The target is the replication protein A 14 kDa subunit-like protein from Cnidaria, possibly a single domain of it. Replication protein A is known for binding single-stranded DNA. No binding measurement supports what follows: the structures and the outcomes alike are computed predictions.

Target sequence: MEAKQYVNGAMLSSNIGRSVCAIGKVTSMNPNGMGFQIMLADGKIVKVQLEEQLDEPLEGYVQLIARVNRDTSLTAQNLVSFGSGEIDLEIFNKTLNTMTTYPEFFSNVPGVA

The starting design is an antibody Fv, numbered sequentially along each chain.

Starting binder, VH and VL: VH: DVQLQESGPSLVKPSQTLSLTCSVTGDSITLSTWSWIRKFPGNRLEYMGYVESDGDTGYNPSLKSRISITRDTSKNQYYLDLNSVTTEDTATYYCANLYFGYWGQGTLVTVSA VL: DIVLTQSPATLSVTPGNSVSLSCRASQSVSRRLHWYQQKSHESPRLLIKYATRSMSGIPSRFSGSGSGTDFTLSINSVETEDFGMYFCQQDYSSVVTFGGGTKLEIK

Here is the predicted structure of the unmutated complex.
Amino acid sequence: MEAKQYVNGAMLSSNIGRSVCAIGKVTSMNPNGMGFQIMLADGKIVKVQLEEQLDEPLEGYVQLIARVNRDTSLTAQNLVSFGSGEIDLEIFNKTLNTMTTYPEFFSNVPGVA
Amino acid sequence: DVQLQESGPSLVKPSQTLSLTCSVTGDSITLSTWSWIRKFPGNRLEYMGYVESDGDTGYNPSLKSRISITRDTSKNQYYLDLNSVTTEDTATYYCANLYFGYWGQGTLVTVSA
Amino acid sequence: DIVLTQSPATLSVTPGNSVSLSCRASQSVSRRLHWYQQKSHESPRLLIKYATRSMSGIPSRFSGSGSGTDFTLSINSVETEDFGMYFCQQDYSSVVTFGGGTKLEIK
């Protein structure tokens, strides 16, 4: 099983068809509970599709493993809520940009939490 | 804090298009999903549709042939167009963000010859 | 469409007493049932989301319970500012629907 890459919104178009790991802040939930929107580390808002309705509120920060769809939306494969915990997305985004700039130093780092 | 305000005509003739504007202050409309809801005489509420952070829309099937929701992100406004109105479309129209529970004051639109 | 039936249509109460408002769904909505208050000449105010979670700033005398098809909004020790309309709303289906409302009025 391959390690999943952590991504921000700018990285989605280069990962179409792949499974990625993302951390973001929930900004809305769709009617029917089959989708929501999150703000990724670079501030981009991305739609996330679910395969099952959630029975619990989805608020605050979440981590997901998701497949990148052709329209750069995500289909969630696994979802973990940080509850009331906060994530410093600015620091996380700087880390992601460093890993993208120097891929040869990070090629064996596991991308799944 | 976030505020929503409806504006538009209070009187529309049958067969015309009802057009309303929602002006949003305190947050960007590109960060969440925004809806239109109407309340008929007799206190019956009807969900009309929404526009997502990326401009995608969803409509109540009972209105789908007549409704259009659009936005202008540079003005931080979103709009309702309801075509071919009848007296049965007389209602108080609200713009809202149901995820956060923000509602405008509502605007009464009367459809009358 | 999922029909939400609220009962009673009108509920008369003396301030200080406690009341319960009922919302029944025509099919299960799991916990995706939300409660609003609307006073005369005001917009709806979200009180409770997901059946039981109180919104910030809502007095503790308001609480929600239930799941599936039967839901209750409870108001302990009703205050004069609580009089008005109460609506339930579901977003379990792609078509959001609202209940017909319960009017809470002074006895």
């Amino acid at each position: 099983m391959e390690a999943k890459q952590y991504v921000n919104g700018a990285m989605l178009s280069s990962n179409i068809g792949r499974s990625v790991c993302a951390i973001g802040k929930v900004t809305s939930m769709n009617p029917n509970g089959m989708g929501f929107q999150i703000m990724l580390a670079d501030g981009k808002i991305v739609k996330v599709q679910l395969e099952e309705q959630l029975d619990e509120p989805l608020e605050g920060y979440v981590q997901l493993i998701a497949r990148v769809n052709r329209d750069t939306s995500l289909t969630a494969q696994n979802l973990v809520s940080f509850g009331s915990g906060e994530i410093d997305l600015e620091i996380f985004n700087k880390t992601l940009n460093t890993m993208t700039t120097y891929p040869e130093f990070f090629s064996n780092v596991p991308g799944v939490a | 804090d976030v505020q929503l305000q409806e504006s538009g005509p209070s009187l529309v003739k049958p067969s015309q298009t009802l057009s309303l504007t929602c002006s949003v202050t305190g947050d960007s409309i590109t960060l969440s999903t925004w809806s239109w809801i109407r309340k008929f005489p007799g206190n019956r509420l009807e969900y009309m549709g929404y526009v997502e952070s990326d401009g995608d829309t969803g409509y109540n099937p009972s209105l789908k042939s007549r409704i259009s929701i659009t936005r202008d992100t540079s003005k931080n406004q979103y709009y309702l167009d309801l075509n071919s109105v009848t007296t049965e479309d007389t209602a108080t129209y609200y713009c809202a963000n149901l995820y956060f529970g923000y509602w405008g004051q509502g605007t009464l639109v009367t459809v009358s010859a | 469409d999922i029909v939400l039936t609220q009962s009673p249509a009108t509920l008369s109460v003396t301030p200080g007493n406690s009341v319960s408002l009922s919302c029944r769904a025509s099919q299960s909505v799991s916990r995706r049932l939300h409660w609003y208050q609307q006073k005369s000449h005001e917009s709806p105010r979200l009180l409770i989301k997901y059946a039981t979670r109180s919104m910030s700033g809502i007095p503790s005398r308001f609480s929600g319970s239930g799941s599936g098809t039967d839901f209750t909004l409870s108001i302990n020790s009703v205050e004069t500012e609580d009089f008005g309309m109460y609506f339930c709303q579901q977003d379990y289906s792609s078509v959001v629907t609202f209940g017909g409302g319960t009017k809470l009025e002074i006895k």

VH sits over the target's strands and the loop after M29. Its Y99 packs against V26 to M29, its Y50 meets P31, and three acids, E52, D54 and D56, form salt bridges with the target's K47. VL covers the acidic loop from Q53 to E59. There its Y50 lies against E56 and P57, while K49 and R53 pair with E59. This design is the first template.

The first candidate carries two VH substitutions, S32G and E52Y. S32 hydrogen-bonds to the backbone of target T27, and E52 bonds to N30 and pairs with K47. Once S32G and E52Y are introduced, the interaction between this binder and the target is predicted to weaken greatly, so the template stands. Neither new residue is placed reliably. Tyrosine cannot replace the charge of E52, a likely part of the loss, though the pair is not separated.

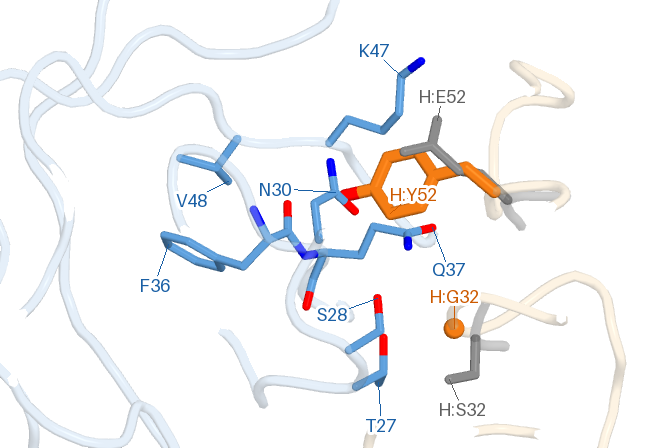
VH S32G and E52Y, with the old side chains gray, the new ones orange and target residues including T27, N30 and K47 blue. These views use one predicted model apiece and draw its polar contacts as dashes; the text goes by what most predictions agree on, which may be fewer bonds.

The next candidate combines VH L31H, S32Q and E52S. L31 gives a backbone hydrogen bond to T27 and packs against I45; S32 and E52 act as before. If these three are applied to the binder, binding is predicted to go down sharply, and the template is kept. None of the new residues settles in a dependable position. Serine at 52 again removes the charge facing K47, which may contribute, but the three effects cannot be told apart.

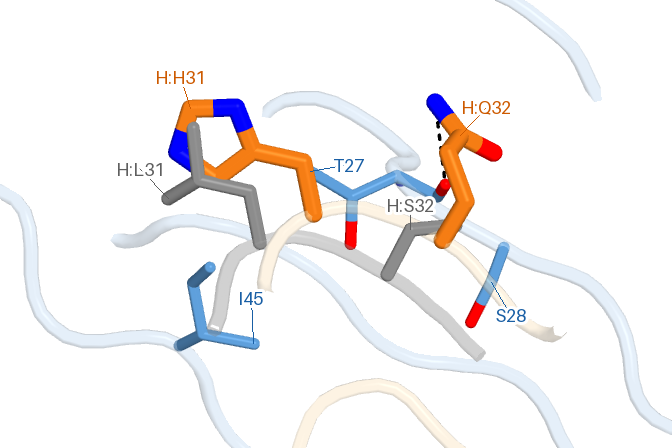
VH L31H and S32Q near target residues T27, S28 and I45.

VH F100Y is tried alone. F100 packs against T27. Following F100Y, predicted binding to the target is essentially unaltered, and the template does not change. Y100 makes only light contact with V26 and T27, and E52 loses its bond to N30. The added hydroxyl finds no partner, which suggests a position of modest influence.

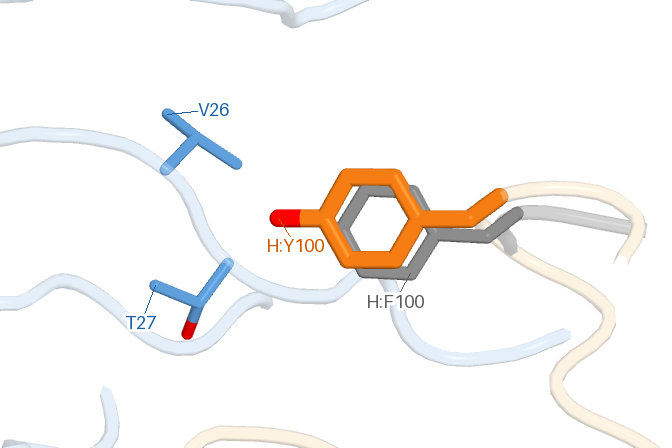
VH F100Y beside target residues V26 and T27.

VL R31N is also a single substitution. R31 only grazes D55 and E56. If you make R31N in this binder, predicted binding to the target goes down, so the template remains. N31 has no reliable placement. Losing a positive charge beside two acids is a plausible reason.

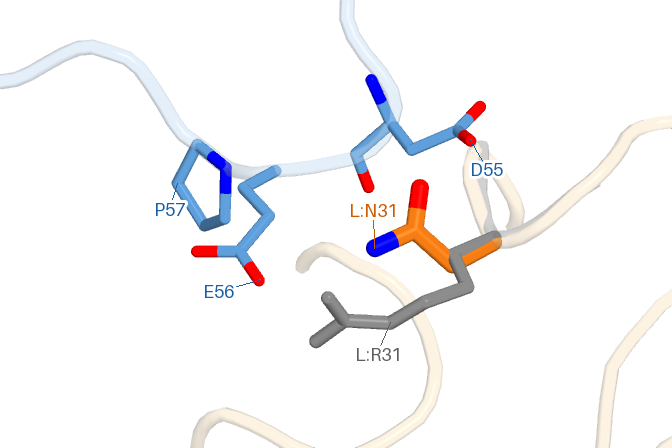
VL R31N near target residues D55, E56 and P57.

Three VL substitutions come together: R53Y, D91S and Y92D. R53 pairs with E59, D91 lies loosely near P31 to G33, and Y92 packs against Q53 while its backbone bonds to it. Once R53Y, D91S and Y92D are introduced, the interaction is predicted to strengthen, and this candidate becomes the template. Y53 packs against E56 and P57 and hydrogen-bonds to E56; S91 and D92 both offer backbone bonds to Q53. An aromatic ring beside a proline is a favorable match, but the gain belongs to the trio.

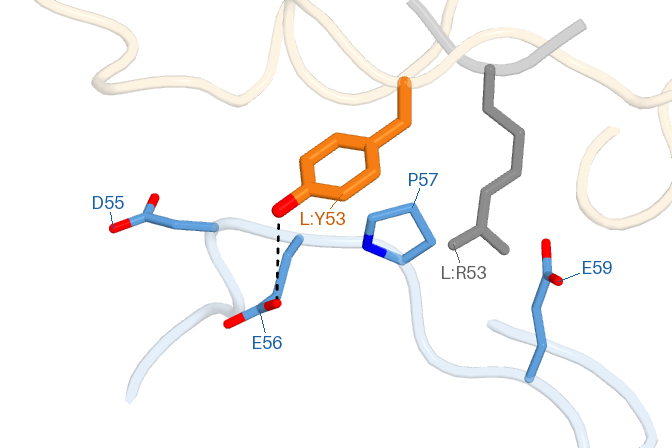
VL R53Y near target residues D55, E56, P57 and E59.

On the new template, VH S53T is paired with D56E. S53 hydrogen-bonds to Q37 through both backbone and side chain, and D56 pairs with K47. If S53T and D56E are applied, binding is expected to go down, and the template stays. T53 packs against Q37 without those bonds, while E56 keeps no steady partner. Glutamate has the same charge as aspartate but is longer, so size may matter here as well as charge.

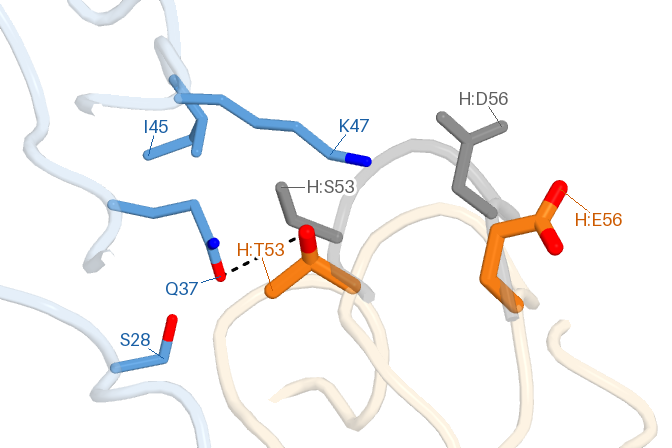
VH S53T and D56E near target residues S28, Q37, I45 and K47.

Another pair spans the chains: VH Y99L and VL D92Q. Y99 packs along V26 to M29, and its side chain bonds to the backbone of L58; D92 gives a backbone bond to Q53. Following Y99L and D92Q, predicted binding is greatly reduced, leaving the template in place. L99 reaches only S28 and M29, whereas Q92 keeps its bond to Q53 and adds another. The contacts therefore point towards the lost tyrosine, without proving it.

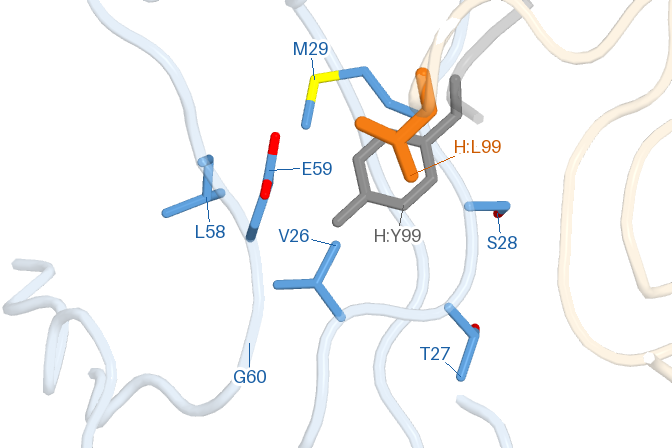
VH Y99L near target residues V26 to M29 and L58 to G60.

VL S30V, R32T and Y50S form the next candidate. S30 bonds to D55; R32 pairs with D55, packs against Q53 and bonds to the backbone of L54; Y50 packs against D55, E56 and P57. If you make these three substitutions, predicted binding goes down by a large margin, and the template is retained. All three new residues lack a trustworthy position. The smaller side chains at 32 and 50 probably cannot fill the space left, though the shares are unknown.

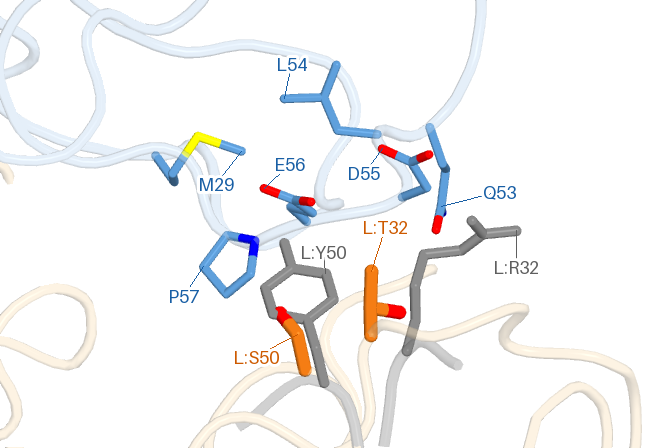
VL R32T and Y50S near target residues M29 and Q53 to P57.

VL R32Y tests that arginine alone. R32 has the D55, Q53 and L54 contacts just described. Once R32Y is introduced, the interaction is predicted to weaken, so the template holds. Y32 keeps the bond to the backbone of L54 and packs more widely, over M29, G33, Q53 and L54. What it lacks is the charge to pair with D55, the likeliest reason for the loss.

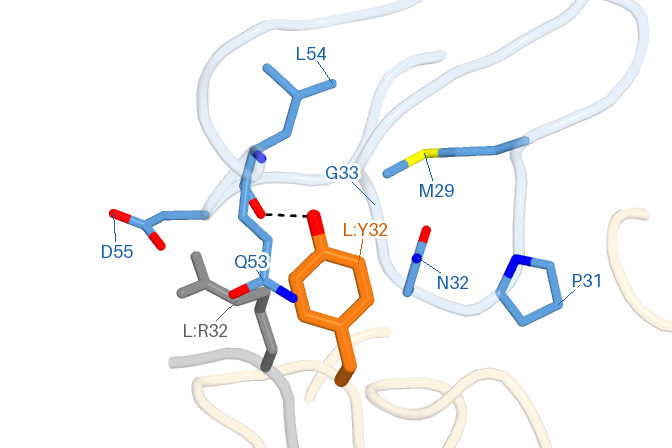
VL R32Y near target residues including M29, Q53, L54 and D55.

VH S32Y and T33E are made together. S32 hydrogen-bonds to T27 and S28, while T33 bonds to S28, N30 and Q37 and packs against P31. If S32Y and T33E are applied, binding is predicted to go down markedly, and the template is unchanged. Y32 only skims T27 and S28; E33 still meets P31 but drops its hydrogen bonds. Larger side chains appear ill suited to this close-fitting pair of positions.

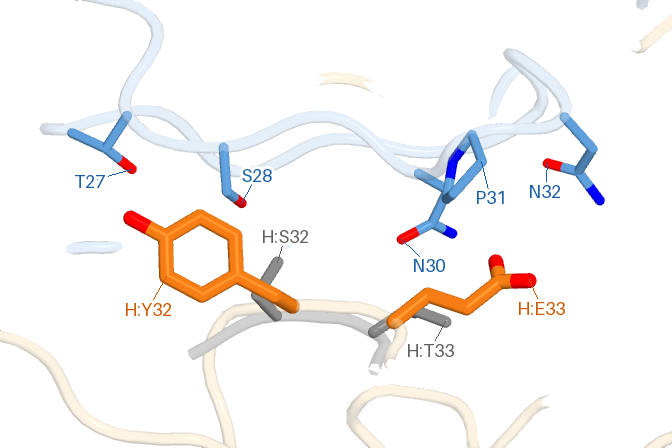
VH S32Y and T33E near target residues T27 to N32, with the old binder laid onto the new pose.

VL Y50T stands alone. Y50 packs against D55, E56 and P57. Following Y50T, predicted binding is greatly reduced, and the template carries on. T50 has no dependable placement. Threonine keeps a hydroxyl but has no ring, so the aromatic surface seems to be what matters.

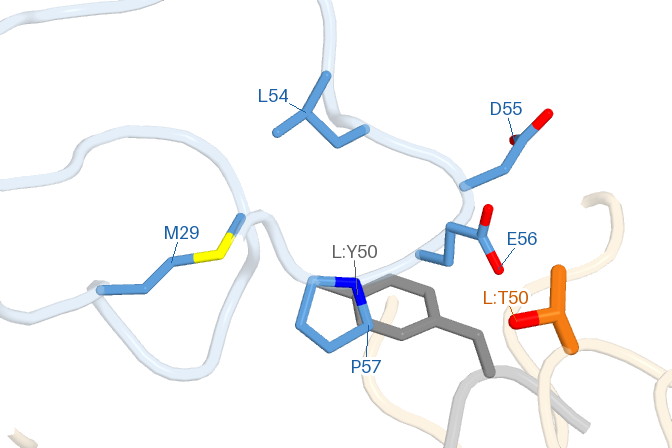
VL Y50T near target residues M29 and L54 to P57.

VL R32N returns to the arginine that packs against Q53 and pairs with D55. If you make R32N in this binder, predicted binding goes down steeply, and the template is kept. N32 scarcely reaches Q53. Asparagine is polar but short and neutral, which probably leaves D55 unanswered.

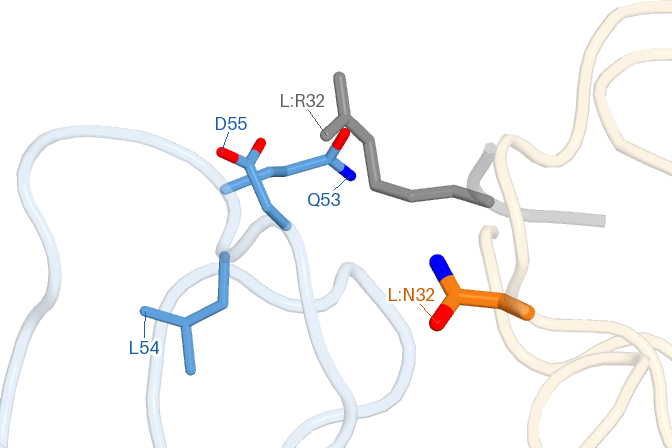
VL R32N near target residues Q53, L54 and D55.

VH Y50V joins VL Y50L and S91D. VH Y50 packs against P31, VL Y50 covers D55 to P57, and S91 gives a backbone bond to Q53. Once these three are introduced, the interaction is predicted to weaken severely, and the template survives. No new residue is modelled with confidence. Two aromatic rings are replaced by aliphatic chains, a reasonable but unisolated explanation.

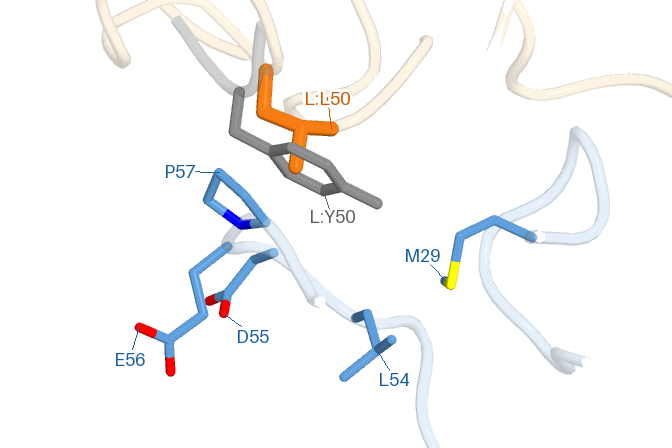
VL Y50L near target residues M29 and L54 to P57.

VH T30I and D54R are combined with VL S93T. T30 lies near I45, D54 packs against and pairs with K47, and S93 sits lightly by N32 and Q53. If they are applied, binding is predicted to go down, and the template stays. I30 and T93 behave much like their predecessors, but R54 turns to the backbone of D71. Repulsion between arginine and K47 is the probable cause.

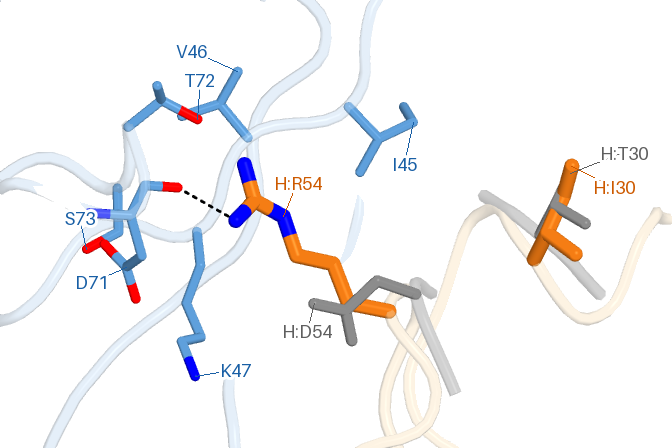
VH T30I and D54R near target residues I45 to K47 and D71 to S73.

VH L31N is a lone substitution. L31 gives a backbone bond to T27 and packs against I45. Following L31N, predicted binding to the target is enhanced, and the candidate becomes the template. N31 keeps the backbone bond but loses the packing against I45. The contacts do not explain the improvement.

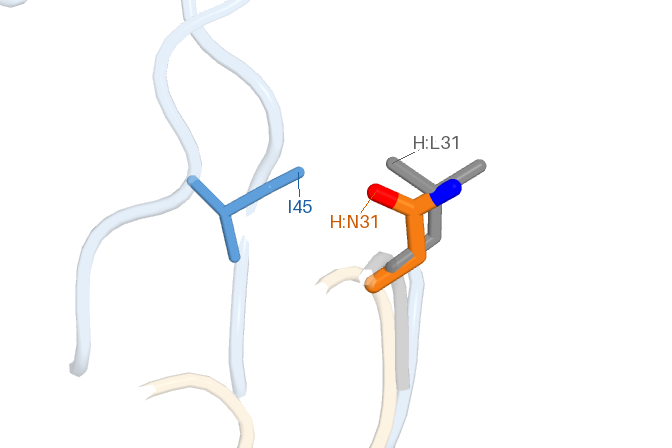
VH L31N beside target residue I45.

VH S32M is made with VL R31H and Y53W. S32 bonds to the backbone of T27, R31 bonds to the backbone of D55 and packs against it, and Y53 bonds to E56 while packing against E56 and P57. If you make these substitutions, predicted binding goes down, so the template remains. M32, H31 and W53 all still pack against the target, but the three hydrogen bonds vanish. Lost polar contacts may outweigh the retained packing.

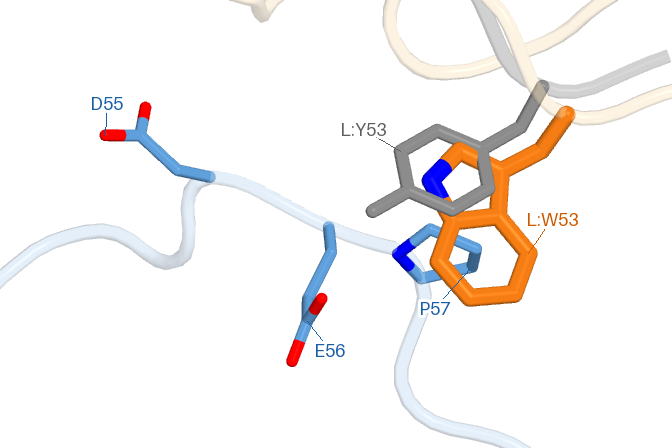
VL Y53W near target residues D55, E56 and P57.

VH D56W and VL K49D change a charge on each chain. D56 pairs with K47; K49 pairs with E59 and packs against P57. Once D56W and K49D are introduced, the interaction is predicted to weaken, and the template is retained. W56 hardly meets K47, and D49 keeps only P57. Losing both charge pairs, with an acid now facing E59, fits the result.

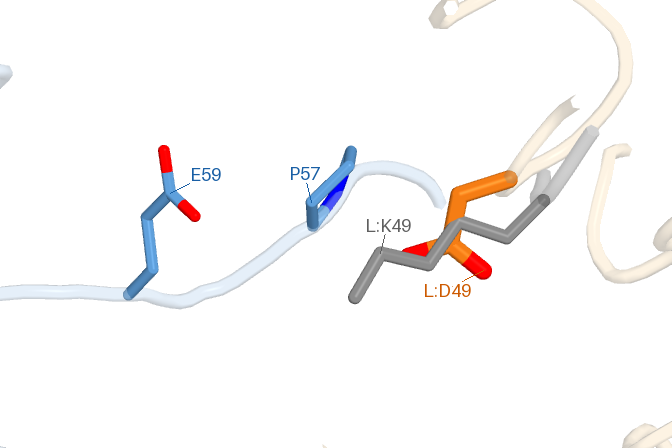
VL K49D near target residues P57 and E59.

VH S53N and F100L form a further pair. S53 now lies only loosely by Q37, I45 and K47, and F100 makes slight contact with T27. If S53N and F100L are applied, binding is predicted to go up, and this candidate becomes the template. N53 packs against Q37 and I45, while L100 has no steady target contact. The larger side chain at 53 may help, but the two substitutions are not separated.

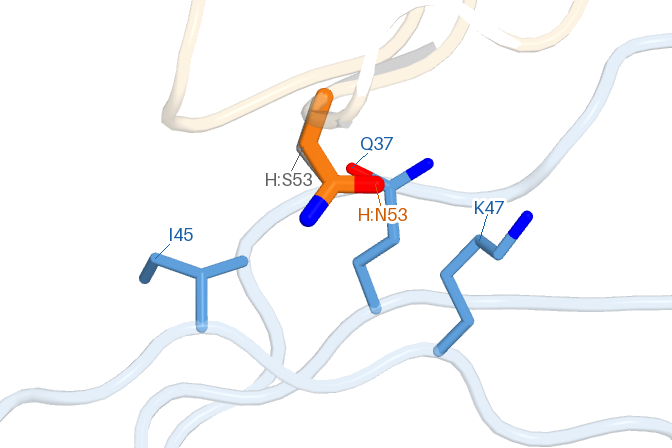
VH S53N near target residues Q37, I45 and K47.

That template is the overall best, with predicted binding far stronger than the starting design's. It differs by VH L31N, S53N and F100L, and by VL R53Y, D91S and Y92D.

Final binder, VH and VL: VH: DVQLQESGPSLVKPSQTLSLTCSVTGDSITNSTWSWIRKFPGNRLEYMGYVENDGDTGYNPSLKSRISITRDTSKNQYYLDLNSVTTEDTATYYCANLYLGYWGQGTLVTVSA VL: DIVLTQSPATLSVTPGNSVSLSCRASQSVSRRLHWYQQKSHESPRLLIKYATYSMSGIPSRFSGSGSGTDFTLSINSVETEDFGMYFCQQSDSSVVTFGGGTKLEIK

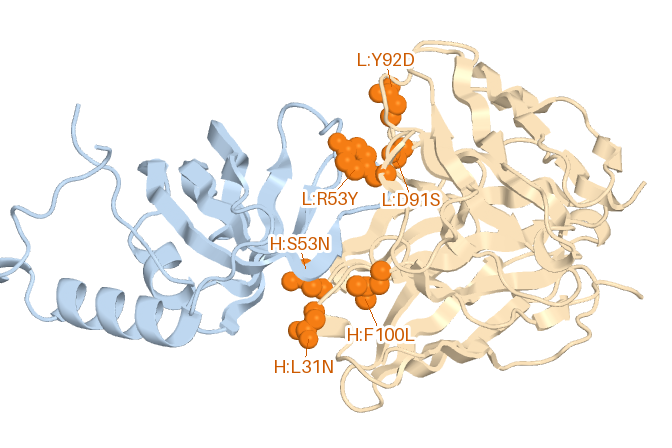
The whole final complex, with the target pale blue, the binder pale orange and the side chains that differ from the start shown as orange spheres.

The predictions favor a binder that answers this target's charges and cradles its loops with aromatic rings. On VL, the clearest requirements are Y50, an aromatic residue over D55 to P57, and R32, a long positive side chain for D55; single substitutions at both are costly. R31 also merits keeping, and K49 probably does, since it faces E59. Tyrosine at VL 53 looks suitable beside E56 and P57, though it was never tested alone.

On VH, the predictions favor acids at 52, 54 and 56 facing K47, a small polar serine at 32, threonine at 33, and tyrosines at 50 and 99 for P31 and the V26 to M29 strand. Support for these is less direct, because every substitution there came with others. Asparagine suits position 31 and perhaps 53, while position 100 appears tolerant. What to avoid is a neutral or positive residue facing K47, an acid facing E59, and the loss of the ring at VL Y50.